# Recognition of a DUF1737 domain-containing protein by a minibinder

The target is a DUF1737 domain-containing protein.

Target sequence: MKNYYHLLSFDDDLANESANNLLKDGWELVHVGTKLTRILDNGQAYYNTEYVLGGTKEQYEKYIADSEKADKDLFSQFQLSDDD

Starting binder: SLKVKKKIMKEFIKHVLPSGRSQFSKYLILKAFKKKLKKAKSDKEAKEILEIGIEAVNKYKKASEVIRKLQ

Predicted starting complex, target first:
């Protein structure tokens, strides 16, 4: 029996890539489903794919650390400079 | 002015980073915003671009929808 410390879900237009990255890090794919996101005035439904992944405490802690590093890199990368 | 644009870029980055999006989604949104901001011809236009960007990030889950608003 697996013990999950944390579940992460992704349901945006890049959810598949996010899930693949966690799978590479050893997370388990717990759920893939269709999620209703909107009903239009004409009754037509829009759906997204939702991916839910389960990870251990160590996997979650690594995910948080990697995310913080990536955010710091984005912050630096997108500054405007006098030379831009 | 470039001083105002630098402040606006920094403010938008600070809004996008905690938005719960994937790193690639954040990258695409920031790339589109920076491109639009650099083309602004006045401080007023730059501030309008910031308002559009913040609203789009708050309103739309999909990066493609946010980017469309920044086109």
């Amino acid at each position: 029996m697996k013990n999950y410390y944390h579940l992460l879900s992704f349901d945006d237009d890049l959810a598949n890539e996010s899930a693949n990255n966690l799978l590479k890090d050893g997370w388990e794919l717990v759920h893939v489903g269709t999620k209703l996101t909107r009903i239009l005035d004409n009754g037509q439904a829009y759906y997204n794919t939702e991916y839910v992944l389960g990870g251990t405490k160590e996997q979650y802690e690594k995910y948080i650390a990697d995310s913080e590093k990536a955010d710091k890199d984005l912050f630096s990368q997108f500054q405007l400079s006098d030379d831009d | 002015s470039l001083k105002v644009k630098k402040k606006i870029m920094k403010e938008f980055i600070k809004h996008v980073l905690p938005s719960g999006r994937s790193q690639f989604s954040k990258y695409l949104i920031l790339k589109a915003f920076k491109k639009k901001l650099k083309k602004a011809k006045s401080d007023k236009e730059a501030k309008e671009i910031l308002e559009i960007g913040i609203e789009a990030v708050n309103k739309y889950k999909k990066a493609s929808e946010v980017i469309r608003k920044l086109q």

All structures and outcomes here are computed predictions rather than measurements, and real binding may differ.

## The first two helices

The first trial introduces K10L and I13Q in the binder's helix 1, with A63P in helix 4. The variant ranks lower than the starting design, which remains the template, the best design so far on which each trial builds. In the template, Lys10 and Ile13 rest against target Phe75, Ile13 also meets target Phe78, and the Ala63 backbone hydrogen-bonds to target Asp13. The variant cannot be placed reliably on the target, and no single mutation can be blamed.

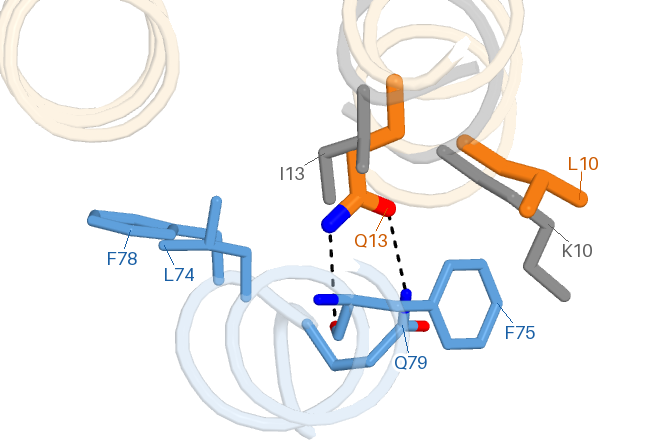
I13Q and K10L beside target Phe75, Phe78 and Gln79, with old side chains in gray, new ones in orange and target residues in blue. In every panel, a dashed line is a polar contact in that particular model; the text counts only contacts that most of the models share.

E11K, in helix 1, leaves the ranking about the same and is not kept. Neither side chain makes lasting contact with the target, which probably explains why reversing the charge matters so little.

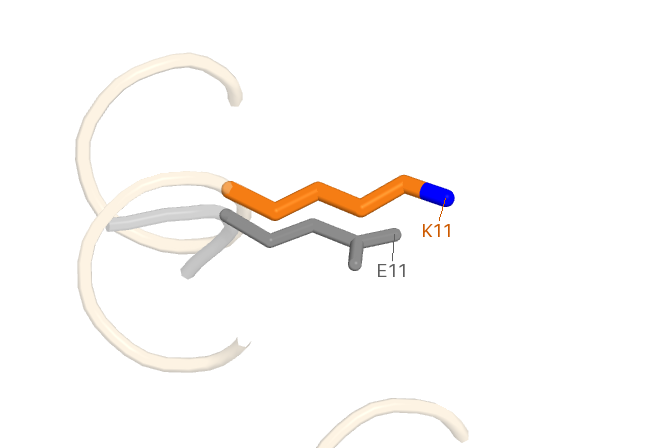
E11K, with no target residue near enough to be drawn.

With K6R, earlier in that helix, the modelled interface neither improves nor deteriorates. Arginine gives up lysine's contact with target Ser81 but preserves the packing against Leu80 and the salt bridge to Asp82. Either positive side chain seems to serve, and the template keeps lysine.

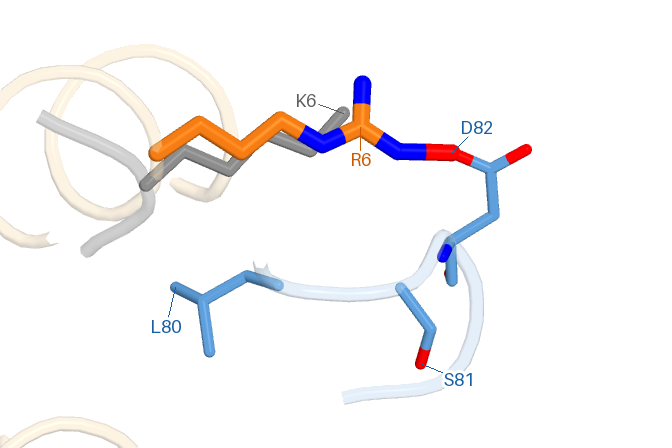
K6R with target Leu80, Ser81 and Asp82.

The same exchange in helix 2, K26R, gives a far poorer predicted binder. Binder Lys26 pairs its charge with target Asp71 and lies against target Leu74, whereas the arginine variant has no dependable bound position. Since the charge is conserved, the broader guanidinium group may simply fit badly.

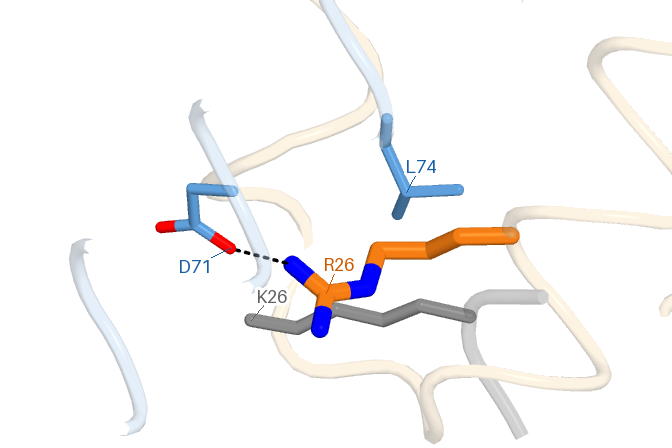
K26R with target Asp71 and Leu74.

A trial combining L17Y in helix 1 with L30Q and K31L in helix 2 underperforms severely in silico. The template's Leu17 nestles among target Asp71, Leu74 and Phe75, while its Leu30 and Lys31 touch target Phe78. Tyrosine could crowd the first site and glutamine could weaken nonpolar packing at the second, but the variant's placement is uncertain and the effects cannot be separated.

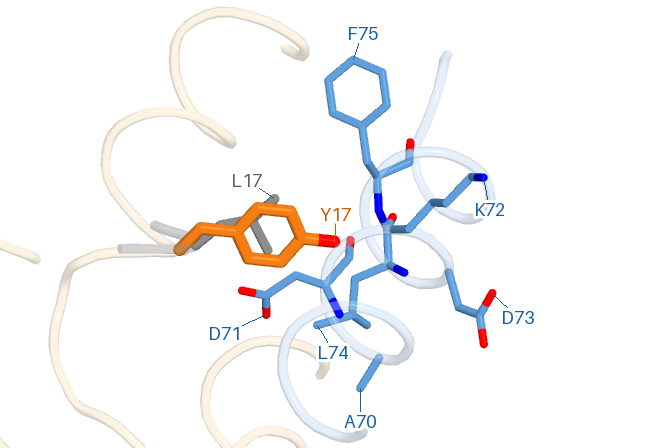
L17Y, overlaid on the earlier design's pose, with target residues Ala70 through Phe75.

K14E, in helix 1, ranks level with the template and is set aside. Lysine leans on target Phe75, which glutamate only grazes, and binder Ile13 gains a contact with target Gln79. The lysine's contribution appears dispensable.

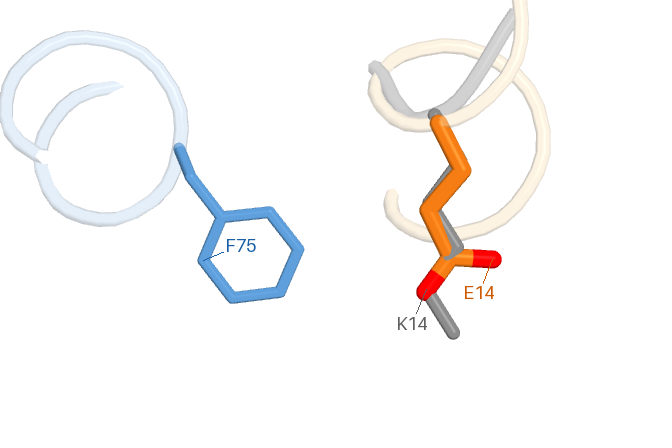
K14E with target Phe75.

F24L, in helix 2, outperforms the template in silico and is carried forward. Phenylalanine touches target Leu14 and Glu17, while leucine in this model touches only Leu14. A smaller nonpolar side chain may settle more comfortably here, although the contacts alone do not explain the gain.

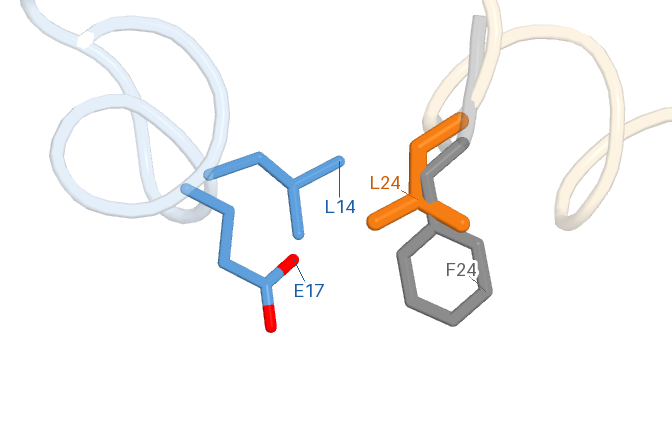
F24L with target Leu14 and Glu17.

## The target's phenylalanine pair

On the new template, I13Q alone ranks lower. Binder Ile13 spans target Phe75 and Phe78. Glutamine lets go of Phe78 and hydrogen-bonds to target Gln79 and the backbone of Leu74 and Phe75. Among other shifts, binder Lys10 and Lys14 both leave target Phe75. The added hydrogen bonds apparently do not repay the lost nonpolar packing, perhaps because polar groups must shed water to form them.

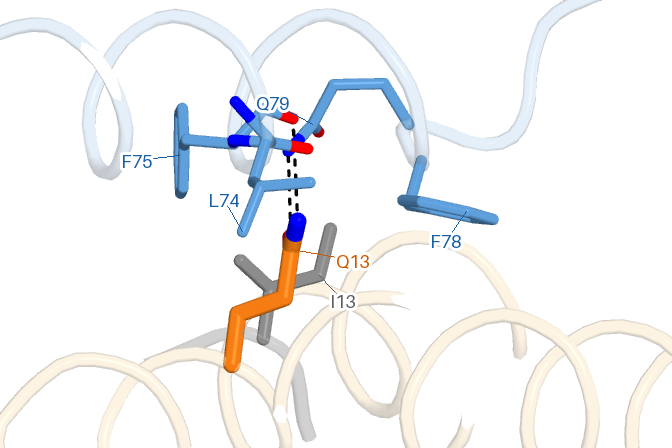
I13Q with target Leu74, Phe75, Phe78 and Gln79.

With I13R, the modelled interface deteriorates sharply, so isoleucine stays. Arginine reaches both target phenylalanines and Gln79, and hydrogen-bonds to the phenylalanines' backbone. Elsewhere, binder Leu2, Lys14 and Leu30 lose touch with target Asp82, Phe75 and Leu74, respectively. A long, charged side chain may be costly to bury here and may disturb the surrounding fit.

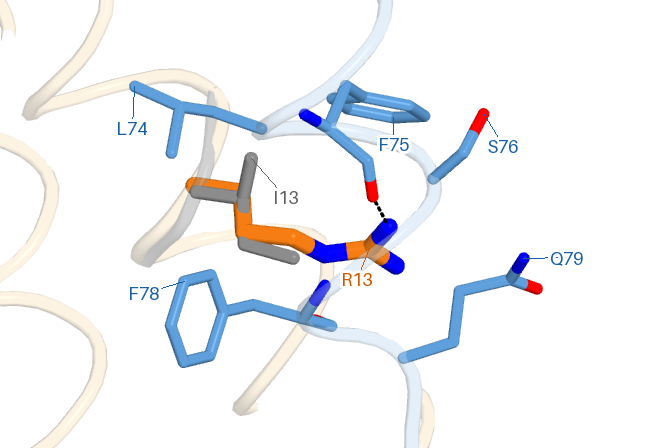
I13R with target Phe75, Phe78 and Gln79.

## The loop before helix 4 and the helical face

K62G, in the binder loop leading into helix 4, makes no appreciable difference by the score and is not adopted. Lysine lies against target Asp13, whereas glycine merely brushes Asp12 and Asp13. That packing seems to add little, or glycine's flexibility offsets its loss.

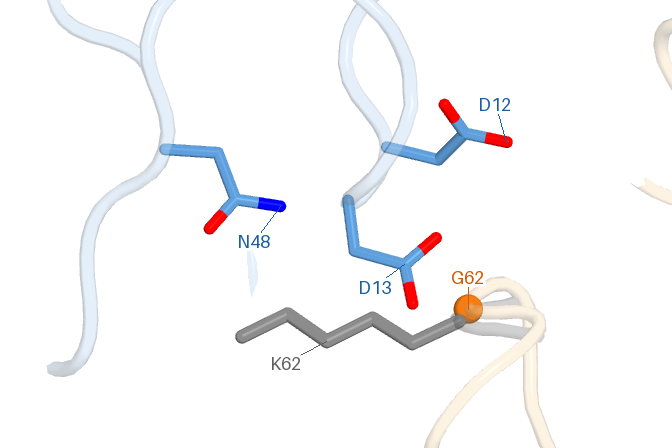
K62G with target Asp12, Asp13 and Asn48.

Together, I13Q, Y27K and K62N make a better predicted binder, which becomes the template. In the loop, Asn62 keeps the contact with target Asp13 and adds hydrogen bonds to that residue's backbone and to target Asn48. In helix 2, Lys27 covers target Leu74 and Phe78 as tyrosine did. Binder Gln13 again trades target Phe78 for hydrogen bonds, and binder Glu65 gains a salt bridge to target Arg38, as it also does with I13Q alone. Since that mutation ranks lower by itself, the gain probably comes from K62N, Y27K or both.

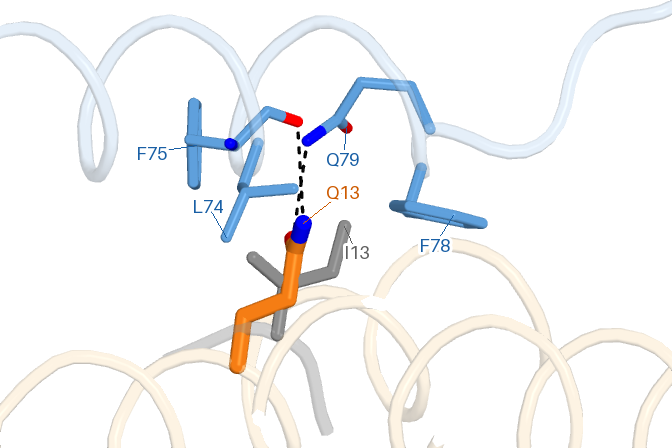
I13Q in the combined variant, with target Leu74, Phe75, Phe78 and Gln79.

The combination of E11K, Y60F and A63P performs on a par with this template and is left behind. Binder position 11 still has no stable partner, and either ring at loop position 60 rests on target Arg38. Proline, which has no amide hydrogen, loses alanine's backbone hydrogen bond to target Asp13 but lies against Asp12, Asp13 and Leu14, possibly in compensation. Binder Lys10 also loses its contact with target Gln79, and Gln13 its hydrogen bond to that residue.

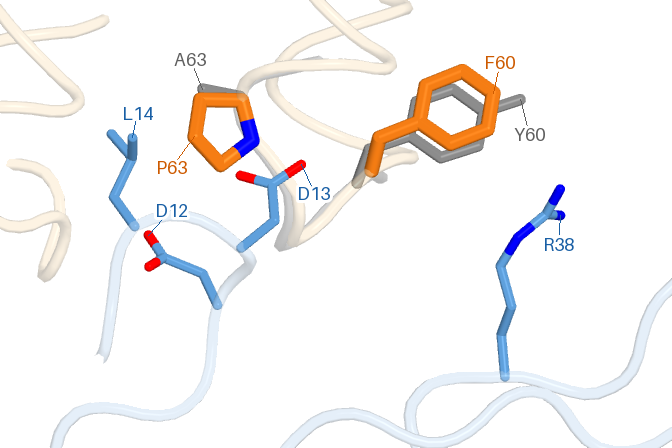
A63P and Y60F with target Asp12, Asp13, Leu14 and Arg38.

L17A, back in helix 1, is far inferior by the score. Leucine reaches target Asp71, Leu74 and Phe75, but alanine reaches only Phe75. Interactions of binder Lys10, Gln13 and Lys34 with target Gln79 are also lost, although binder Leu30 picks up target Leu74. The methyl group probably leaves a gap that leucine fills.

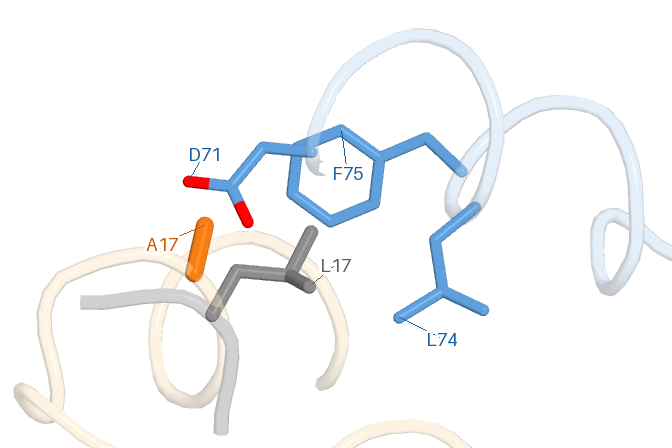
L17A with target Asp71, Leu74 and Phe75.

The loop mutation N62S ranks much lower. Serine hydrogen-bonds to target Asp13, but lacks asparagine's packing there and its bonds to the Asp13 backbone and target Asn48. It may be too short to bridge the two. Because lysine and glycine perform alike on an earlier template, the likely lesson is a specific benefit from asparagine's geometry, rather than a need for bulk.

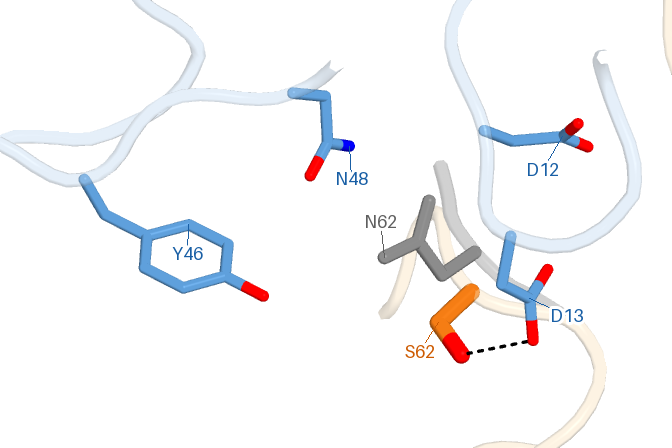
N62S with target Asp12, Asp13, Tyr46 and Asn48.

Next door, A63D underperforms in silico. Aspartate retains the backbone hydrogen bond to target Asp13 and adds contact with target Leu14, but brings its negative charge close to that of Asp13. Repulsion plausibly outweighs the extra packing, and alanine stays.

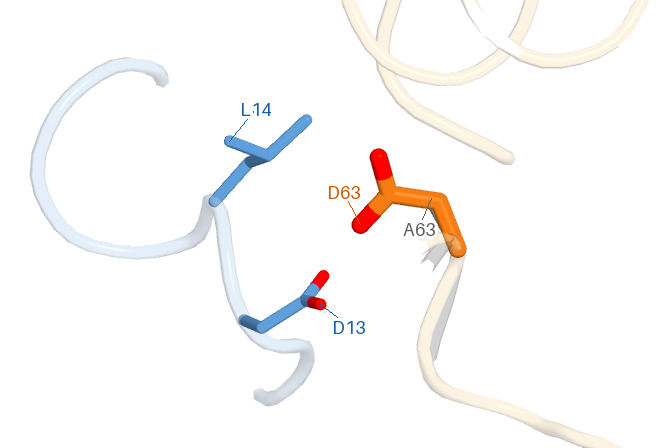
A63D with target Asp13 and Leu14.

Q13I returns isoleucine to helix 1, and the modelled interface improves, so the mutation is kept. Glutamine's hydrogen bonds give way to packing across target Phe75 and Phe78. Binder Lys10 and Lys14 regain Phe75, and binder Lys61 now touches target Thr37. Isoleucine thus ranks above glutamine in both backgrounds, suggesting that I13Q was a handicap carried along by its companion mutations.

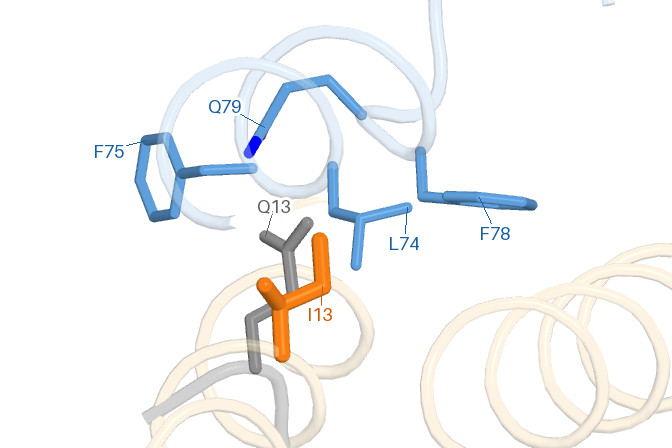
Q13I with target Leu74, Phe75, Phe78 and Gln79.

## The whole interface

The best design overall carries F24L, Y27K and K62N. It ranks far higher than the starting binder, and its interface is predicted with confidence.

Final binder: SLKVKKKIMKEFIKHVLPSGRSQLSKKLILKAFKKKLKKAKSDKEAKEILEIGIEAVNKYKNASEVIRKLQ

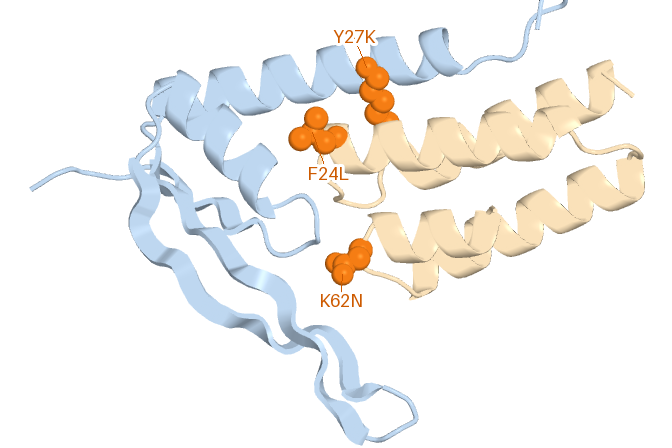
The final complex, with the target in pale blue, the binder in pale orange and the side chains changed by F24L, Y27K and K62N as orange spheres.

The predictions favor branched, nonpolar side chains against the target's Leu74, Phe75 and Phe78, especially binder Ile13 and Leu17. Binder Met9, Leu30 and Leu37, never tested singly, continue this surface over target Phe78 and Leu80. Beside target Leu14, leucine is preferred to phenylalanine at binder position 24, and position 27 does not appear to need a ring.

Around this core, the favored design meets target acids with positive charges: lysine rather than arginine at position 26 for Asp71, and either at position 6 for Asp82. At the start of helix 4, binder Asn62 bridges target Asp13 and Asn48, while binder Ala63 and Ser64 add hydrogen bonds to Asp13.

In the binder, the predictions argue against glutamine or arginine at position 13, shrinking Leu17, replacing Asn62 with serine, and placing a negative charge at position 63. They appear to reward hydrogen bonds at the target's acidic loop, and nonpolar packing at its phenylalanines.